# Reading an antibody interface on Immunity protein 51

The surface covered by this antibody Fv ran from a partly hydrophobic sheet, bordered by loops, to a helix rich in acidic side chains. It belonged to Immunity protein 51 of a polymorphic toxin system from Chitinophagaceae. All structures and binding effects here were computed, not measured, and may be mistaken.

Target sequence: MERLSLEKETVHLDYTREGIPESVKNFRPNVFRDGDMYHCILGCDGDTAVFGSGNSIEEALLEWDHAYQDKMKK

Starting antibody: VH: QVQLVQSGAEVKKPGASVKVSCKASGYDFTKLRIHWVRQAPGQGLEWMGETYVYIGRITYNEKFKGKATMTRDTSTSTAYMELSSLRSEDTAVYYCTIHNRYRPEDTYWGQGTLVTVSS VL: DIVMTQTPLSLSVTPGQPASISCRSSQSLLYIYGIYFLEWYLQKPGQSPKLLIYKASKRASGVPDRFSGSGSGTGFTLKISRVEAEDVGVYYCFQSKYNTYTFGGGTKLEIK

Co-folded model of the target and the binder:
């Protein structure tokens, strides 16, 4: 038996809350929990998607926003 | 170029403390996750923990809670790892590293800092 | 915590011969889009570790094509098709999927 078979759980954001990055409000990336980690993803595949993660929803959104901004500075 | 420069080697007596510094350059320090890795003489690599610089959040390997304290100073672009109550088994090279799990091809390592604990 | 088990602990290889190193994780390292959070590092004597392979199978910049990574789920392999003298060092697998990170115990490669 696999030691852990974690199911991903969709996280539903309240976009009216303080601290949601503007890019997240605009693009509404997918947010989900997998085990103790939160993930924030926008895109169709591993090569072009923008990813963020963290120990909390807020951390995952911040990392996602930073990755999005880095991608946009081409 | 992204670069990590660590403080120099330290020789300490048992019971003392040591604070290793890791100065980052070439990228926005506030967006970094800085990891610390230990390697005792002749031994493998051990992950000690991570600082997410933007918010100052620390995740410790449980083994090092109470022994290591990780901090950062955004005004100097420097991460710190302090070891308390040093013992001879704390003798090791300590590395800092930048790692992003989604872009591991952009991983960078400091040069390592030898901490020697001896009477 | 995730346990990463590397085998063998050491290898002695004649130059030009292949080498294979295995790594097992106690939990799946699979992520979305087929990404595996599994990396391979080489630490040459007296140096900091350097990334060889990431996402289980992708070579880092400047890594020769004689290095290849494979595997899925919990089992991963690093292969060197023709070992050269410069490949001497200790190889580590590394998982970055979870909120704590783990190195394997290392595999020392020596030239016979």
């Amino acid at each position: 038996m696999e030691r852990l078979s974690l199911e991903k759980e969709t996280v539903h954001l309240d976009y009216t809350r303080e601290g949601i990055p503007e890019s997240v409000k605009n693009f509404r990336p997918n947010v989900f929990r997998d085990g103790d980690m939160y993930h924030c993803i926008l895109g169709c595949d591993g090569d072009t998607a923008v990813f963020g993660s963290g120990n909390s929803i807020e951390e995952a959104l911040l990392e996602w926003d930073h990755a999005y901004q880095d991608k946009m500075k081409k | 170029q992204v670069q990590l420069v660590q403080s120099g080697a330290e020789v300490k007596k048992p019971g003392a403390s040591v604070k290793v510094s890791c100065k980052a350059s070439g990228y926005d320090f506030t967006k970094l996750r800085i990891h610390w890795v230990r390697q005792a003489p002749g031994q493998g690599l051990e992950w000690m923990g991570e600082t997410y610089v933007y918010i100052g959040r620390i995740t410790y390997n449980e083994k090092f809670k109470g022994k290591a304290t990780m901090t950062r100073d955004t005004s100097t672009s420097t991460a710190y790892m302090e070891l308390s109550s040093l013992r001879s088994e704390d003798t090791a090279v300590y590395y800092c590293t930048i790692h992003n799990r989604y872009r591991p091809e952009d991983t960078y390592w400091g040069q390592g800092t030898l901490v020697t604990v001896s009477s | 915590d995730i346990v990463m088990t590397q085998t063998p602990l050491s290898l002695s290889v004649t130059p030009g011969q292949p080498a294979s190193i295995s790594c097992r994780s106690s939990q799946s390292l699979l992520y979305i889009y087929g990404i595996y959070f599994l990396e391979w590092y080489l630490q040459k004597p007296g140096q900091s570790p350097k990334l060889l392979i990431y996402k289980a199978s992708k070579r880092a910049s400047g890594v020769p094509d004689r290095f290849s990574g494979s595997g899925s789920g919990t089992g991963f392999t690093l292969k060197i098709s023709r070992v050269e003298a410069e490949d001497v060092g200790v190889y580590y697998c590394f998982q970055s999927k979870y909120n704590t990170y783990t190195f394997g115990g290392g595999t020392k490669l020596e030239i016979k």

Numbering ran sequentially along each chain, without an antibody scheme. Each mutant was built on and compared with the baseline, the best design up to that point.

## The light chain at the sheet and loops

Light-chain p.Tyr33Phe/p.Asn99Leu replaced a tyrosine that hydrogen-bonded to the target's Gly43 backbone and lay against Cys44 to Gly46 and Phe51, and an asparagine touching target Met37. The predicted outcome was a large loss of affinity. The antibody could not be placed reliably, so no contacts explained the loss.

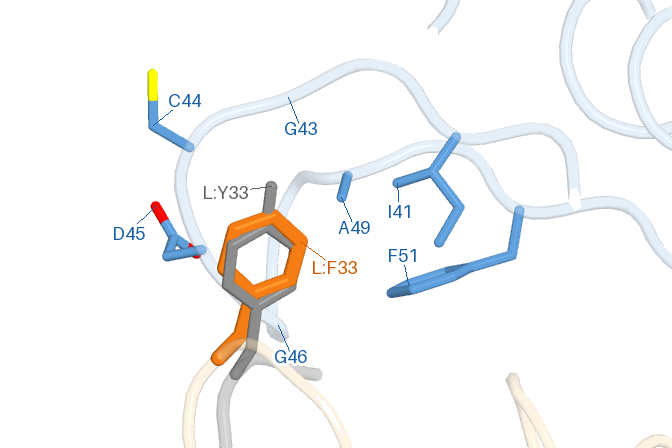
Light-chain p.Tyr33Phe is shown near target Gly43 and Phe51, with the old side chain gray, the new one orange and target residues blue. In every panel, a dashed line is a polar contact in that particular model; a bond that most other predictions lack is treated as absent in the text.

Light-chain p.Tyr31Phe/p.Tyr33Phe removed hydroxyls from that same tyrosine and from Tyr31, which hydrogen-bonded to target His39 amid Phe32, Ile41 and Phe51. Predicted binding got better, and this became the baseline. Both rings kept their packing without the hydroxyl bonds, and the light-chain Phe33 backbone bonded to target Glu2. Ring packing probably mattered more than hydroxyls on this largely nonpolar patch.

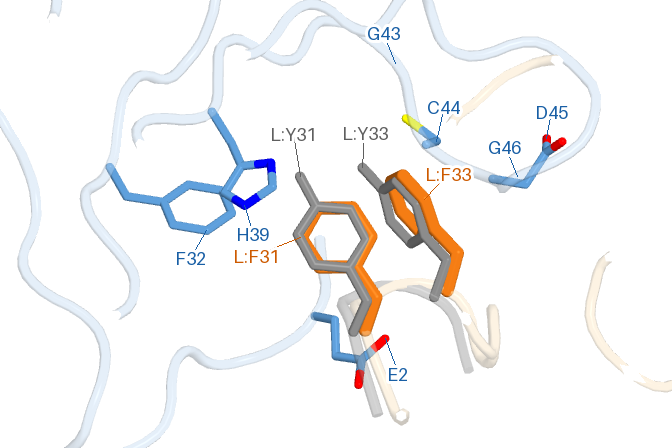
Light-chain p.Tyr31Phe/p.Tyr33Phe is shown with target Glu2, Phe32, His39 and Gly43.

## Both chains around the sheet

Heavy-chain p.Asn100Arg/p.Tyr102Met changed an asparagine grazing target Glu63 and a tyrosine that covered target Phe51 to Ser53, bonding to His39 and Gly52. In the model, the mutant bound better and was carried forward. The arginine found no stable partner and the methionine kept only Phe51, while heavy-chain Tyr52 gained a hydrogen bond to target Glu63. The benefit may have been indirect.

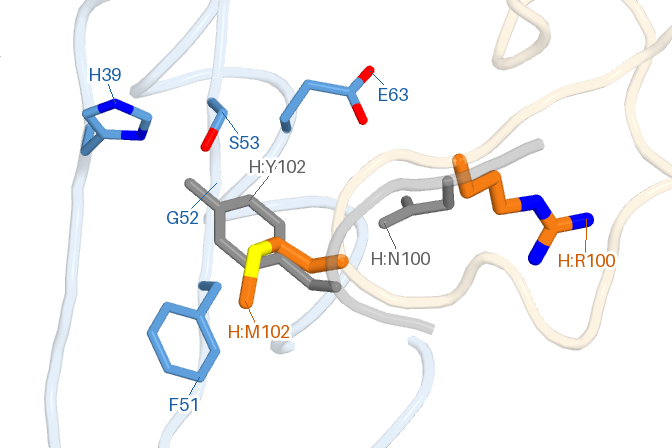
Heavy-chain p.Asn100Arg/p.Tyr102Met is shown with target His39, Phe51 and Glu63.

Heavy-chain p.Met102Tyr with light-chain p.Phe33Tyr restored tyrosines at two positions touching target Phe51. The prediction was essentially unchanged affinity, and the baseline stayed. Hydrogen bonds to target His39 and Gly43 returned, perhaps offset by heavy-chain Tyr52 losing target Glu63.

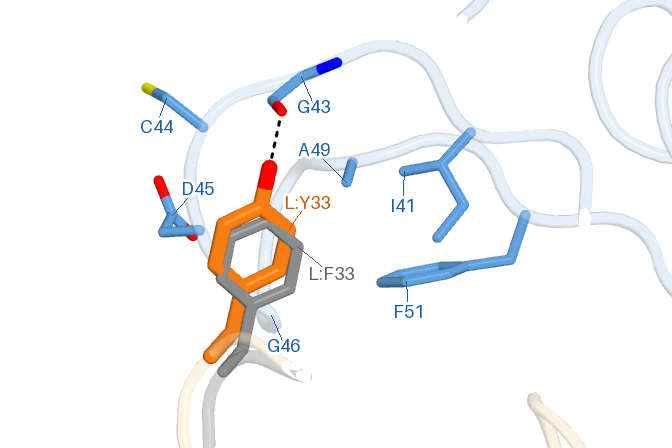
Light-chain p.Phe33Tyr is shown with target Gly43 and Phe51.

Light-chain p.Ile32Asn/p.Phe33His replaced an isoleucine against target Lys8, Phe32, Ile41 and Phe51, and the ring along target Cys44 to Gly46. Modelled binding got worse. The asparagine bonded to Lys8 and the histidine to Gly43, but position 32 lost both aromatic neighbours. New polar bonds apparently did not repay the lost hydrophobic packing.

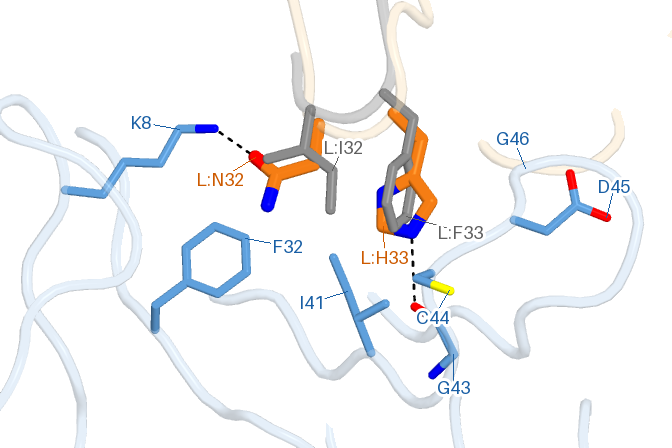
Light-chain p.Ile32Asn/p.Phe33His is shown with target Lys8, Ile41 and Gly43.

Light-chain p.Phe31Gln/p.Tyr98Ile exchanged the ring among target Phe32, His39, Ile41 and Phe51, and a tyrosine resting on target Asp36. In the model, this left a far poorer binder with no dependable placement. A polar amide may have suited the hydrophobic patch badly, though neither mutation was tested alone.

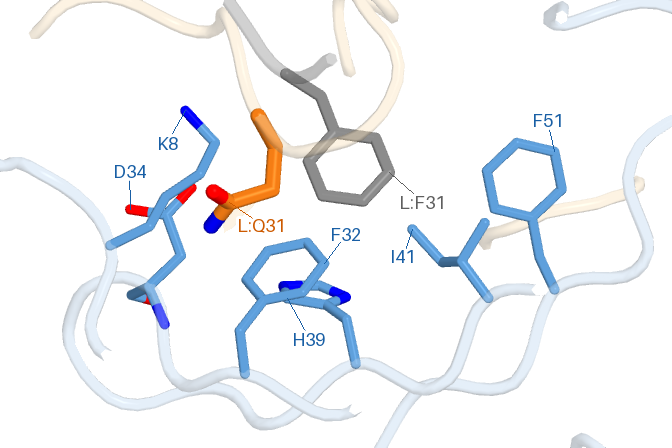
Light-chain p.Phe31Gln is overlaid on the baseline's pose near target Phe32, His39 and Phe51.

Light-chain p.Phe33Tyr/p.Lys97Met altered the ring along target Cys44 to Gly46 and a lysine salt-bridged to target Asp34. Computed affinity was about the same, so neither mutation was kept. The Gly43 hydrogen bond returned and the salt bridge vanished, suggesting that the two effects were small or cancelled.

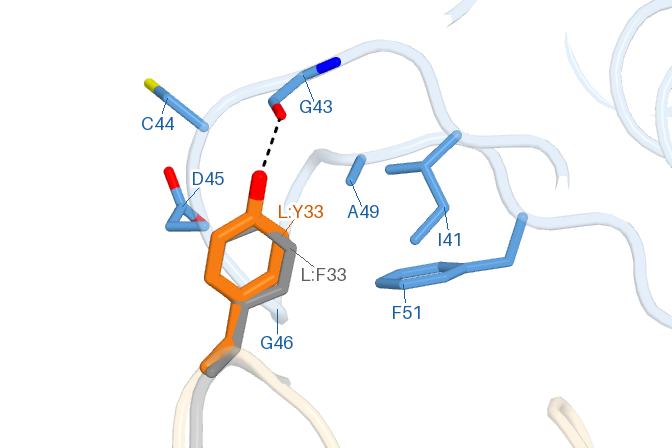
Light-chain p.Phe33Tyr is shown beside target Gly43 to Gly46.

## The acidic helix and neighbouring loops

Heavy-chain p.Tyr52Arg/p.Arg57Tyr swapped a tyrosine bonded to target Glu63 and an arginine that paired with target Glu59 and touched Asn55. Predicted binding got much worse. The new arginine took over the Glu59 salt bridge, but neither residue reached Glu63 or Asn55. Preserving charge alone seemed insufficient.

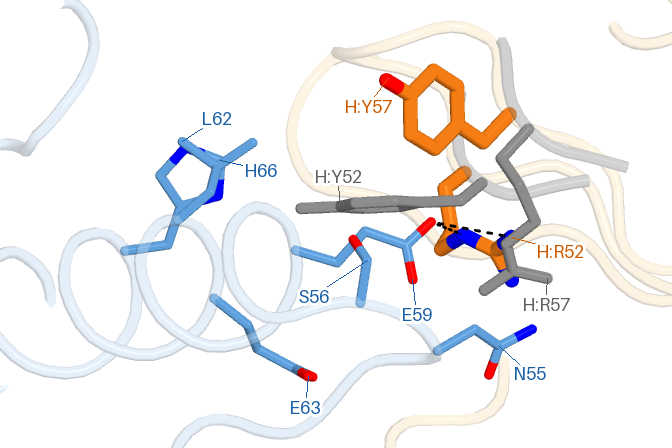
Heavy-chain p.Tyr52Arg/p.Arg57Tyr is shown with target Asn55, Glu59 and Glu63.

Heavy-chain p.Arg57Tyr with light-chain p.Asn99Phe replaced that same arginine and an asparagine now hydrogen-bonded to target Asp36. The modelled antibody appeared far worse at binding. The tyrosine bonded to target Glu58, and the phenylalanine lay against target Asp36, Met37 and Asn55. These contacts were probably poor substitutes for the salt bridge and the Asp36 bonds.

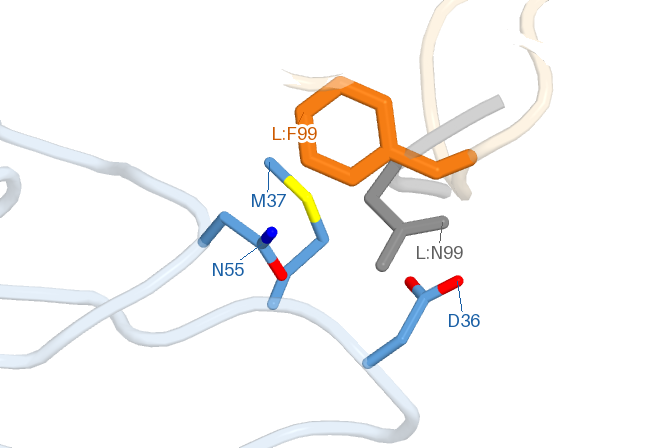
Light-chain p.Asn99Phe is shown with target Asp36, Met37 and Asn55.

Heavy-chain p.Arg33Ile/p.Arg57Ile removed two arginines paired with target Glu59, the first also bonded to the target's Ser53 backbone. The predicted outcome was a loss of affinity. Both isoleucines only brushed the helix, presumably too short and nonpolar to engage its carboxylates.

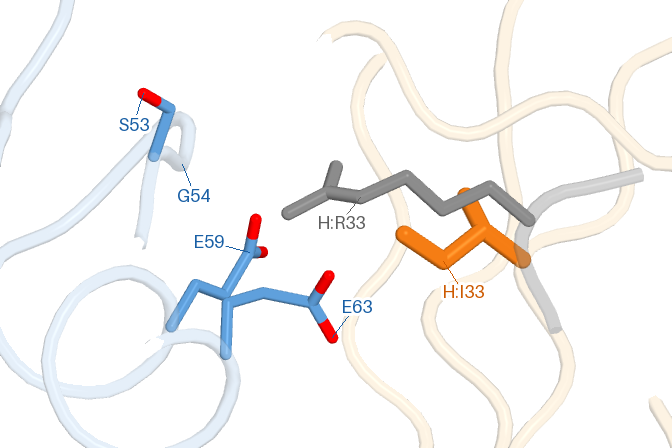
Heavy-chain p.Arg33Ile is shown with target Ser53, Glu59 and Glu63.

Heavy-chain p.Tyr54Asn with light-chain p.Asn99Ala shortened a residue lying on target Leu62 and His66 and the one bonded to target Asp36. Computed binding fell sharply. Both replacements scarcely reached those partners, which likely loosened two separate parts of the interface.

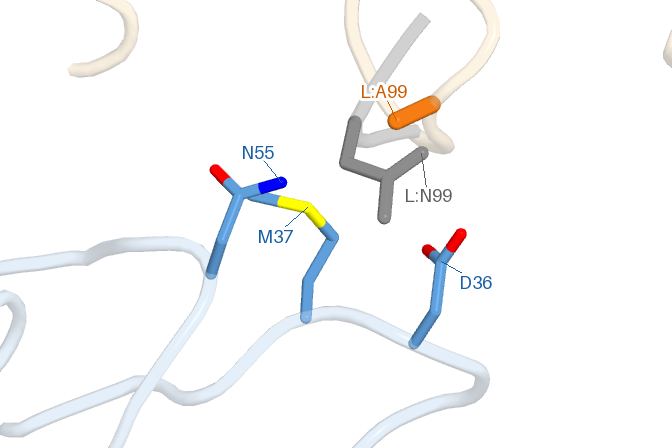
Light-chain p.Asn99Ala is shown with target Asp36 and Met37.

Heavy-chain p.Lys31Arg/p.Arg33Tyr changed a lysine on target His66, near the like-charged Lys73, and the arginine engaging target Ser53 and Glu59. In the model, the mutant bound better and became the baseline. The tyrosine hydrogen-bonded to both partners and packed against target Glu59 and Glu63, while the new arginine kept His66 without crowding Lys73. Heavy-chain Arg100 also gained a salt bridge to target Glu63. Added packing and better charge placement may both have contributed.

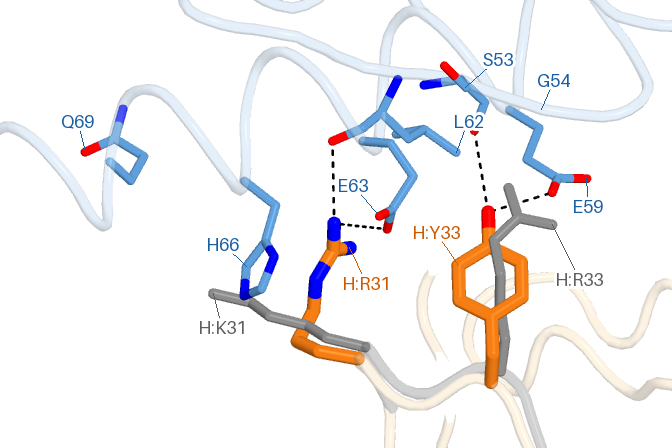
Heavy-chain p.Lys31Arg/p.Arg33Tyr is shown with target Ser53, Glu59, Glu63 and His66.

Heavy-chain p.Tyr33Arg with light-chain p.Thr100Glu removed that new ring from the helix and replaced a threonine with no lasting target contact. The prediction was lower affinity. The arginine paired with target Glu59, but the ring's packing and the heavy-chain Arg100 salt bridge disappeared. This suggested a preference for tyrosine, although the added negative charge could also have hurt.

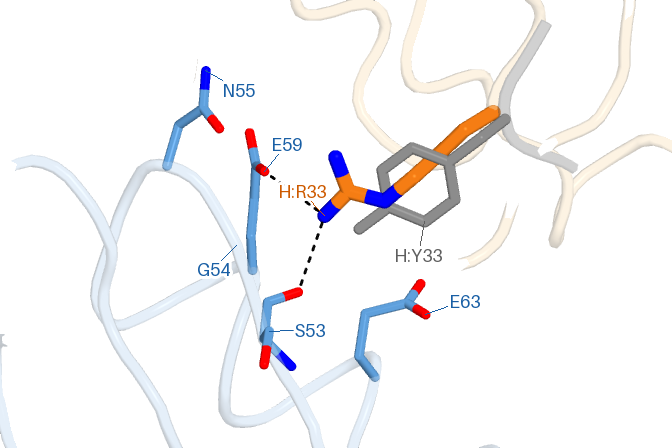
Heavy-chain p.Tyr33Arg is shown with target Ser53, Glu59 and Glu63.

Heavy-chain p.Arg57His with light-chain p.Asn99Asp altered the arginine holding target Asn55 and Glu59, and the amide bonded to target Asp36. Predicted binding got much worse. The histidine made only a hydrogen bond to Glu59, and the aspartate sat against Asp36, where like charges probably repelled.

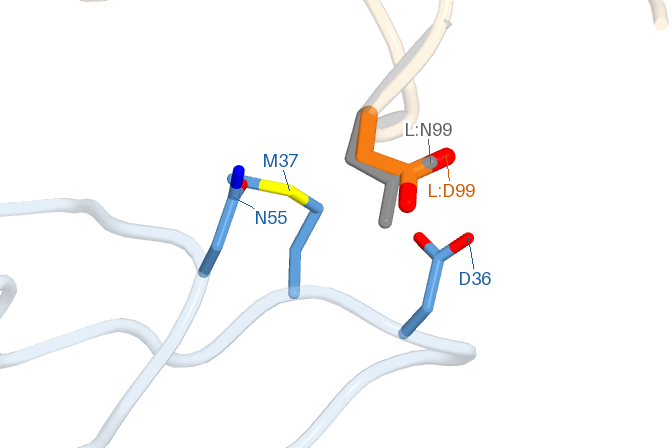
Light-chain p.Asn99Asp is shown with target Asp36 and Met37.

Heavy-chain p.Arg100Asn with light-chain p.Tyr98Lys replaced the arginine paired with target Glu63 and a tyrosine now on target Asp34. The modelled antibody appeared no better or worse, and the baseline stood. The asparagine hydrogen-bonded to Glu63 and the lysine rested on target Asp36, apparently an even exchange.

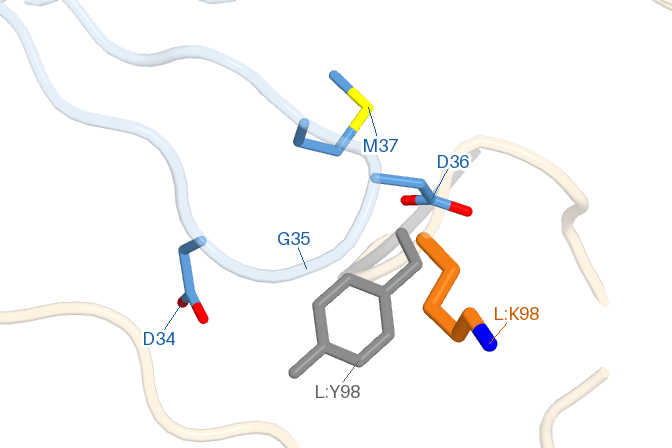
Light-chain p.Tyr98Lys is shown with target Asp34 and Asp36.

Heavy-chain p.Tyr54Pro/p.Arg57Tyr changed the ring on target Leu62 and the arginine spanning target Asn55 and Glu59. The computed outcome was a loss of affinity. The proline hardly met the helix, and the tyrosine bonded to target Glu58. Lost packing and the missing Glu59 salt bridge were plausible causes.

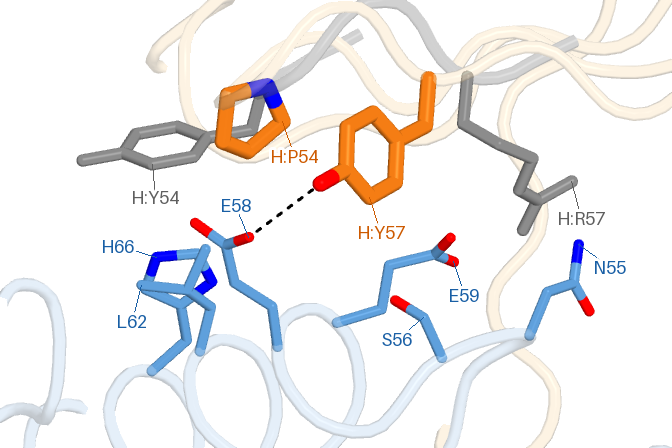
Heavy-chain p.Tyr54Pro/p.Arg57Tyr is shown with target Glu58, Glu59 and Leu62.

Heavy-chain p.Glu50Arg with light-chain p.Lys58Phe replaced residues that only skimmed target Asn55 and Asp47, respectively. Predicted binding weakened. Neither replacement made firm contact, while heavy-chain Tyr33 and Arg57 lost their hydrogen bonds to target Ser53 and Asn55. The cost may have come from disturbing neighbours.

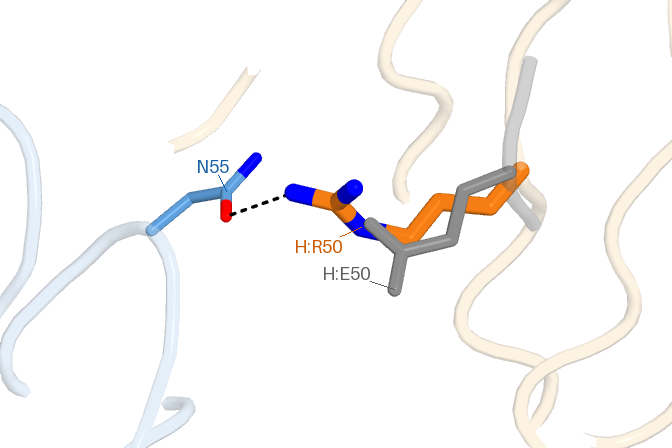
Heavy-chain p.Glu50Arg is shown with target Asn55.

## The whole interface

The best design carried heavy-chain p.Lys31Arg/p.Arg33Tyr/p.Asn100Arg/p.Tyr102Met and light-chain p.Tyr31Phe/p.Tyr33Phe. It was predicted to bind far better than the starting antibody, with a confidently modelled interface.

Final antibody: VH: QVQLVQSGAEVKKPGASVKVSCKASGYDFTRLYIHWVRQAPGQGLEWMGETYVYIGRITYNEKFKGKATMTRDTSTSTAYMELSSLRSEDTAVYYCTIHRRMRPEDTYWGQGTLVTVSS VL: DIVMTQTPLSLSVTPGQPASISCRSSQSLLFIFGIYFLEWYLQKPGQSPKLLIYKASKRASGVPDRFSGSGSGTGFTLKISRVEAEDVGVYYCFQSKYNTYTFGGGTKLEIK

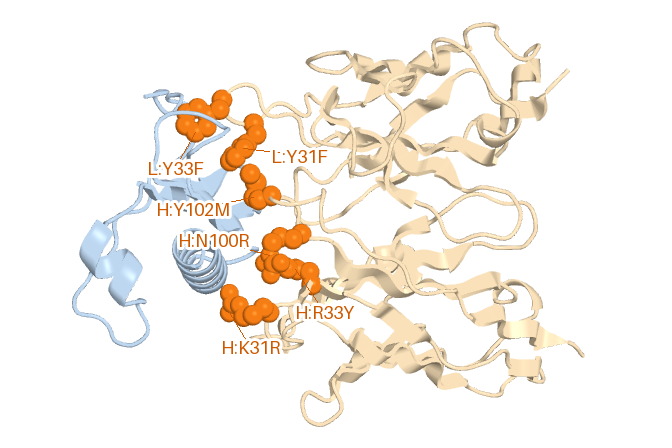
The final complex is shown with the target pale blue, the antibody pale orange and side chains that differ from the start as orange spheres.

Because mutations came in pairs, preferences at single positions remained inferences. On the target's sheet, around Ile41 and Phe51, the predictions favored hydrophobic packing from light-chain Phe31 and Ile32, with phenylalanine or tyrosine at position 33. At target Asp36 they favored the neutral amide of light-chain Asn99, as every mutant lacking it fared far worse.

Along the helix, the predictions favored heavy-chain Arg57 bridging target Asn55 and Glu59, with tyrosines at heavy-chain positions 33, 52 and 54 covering target Glu59, Leu62 and Glu63. Heavy-chain positions 100 and 102 seemed more tolerant. The changes they disfavored were making the hydrophobic contacts polar, shortening side chains that reached the helix, giving up the heavy-chain Arg57 salt bridge, and placing negative charge beside target Asp36.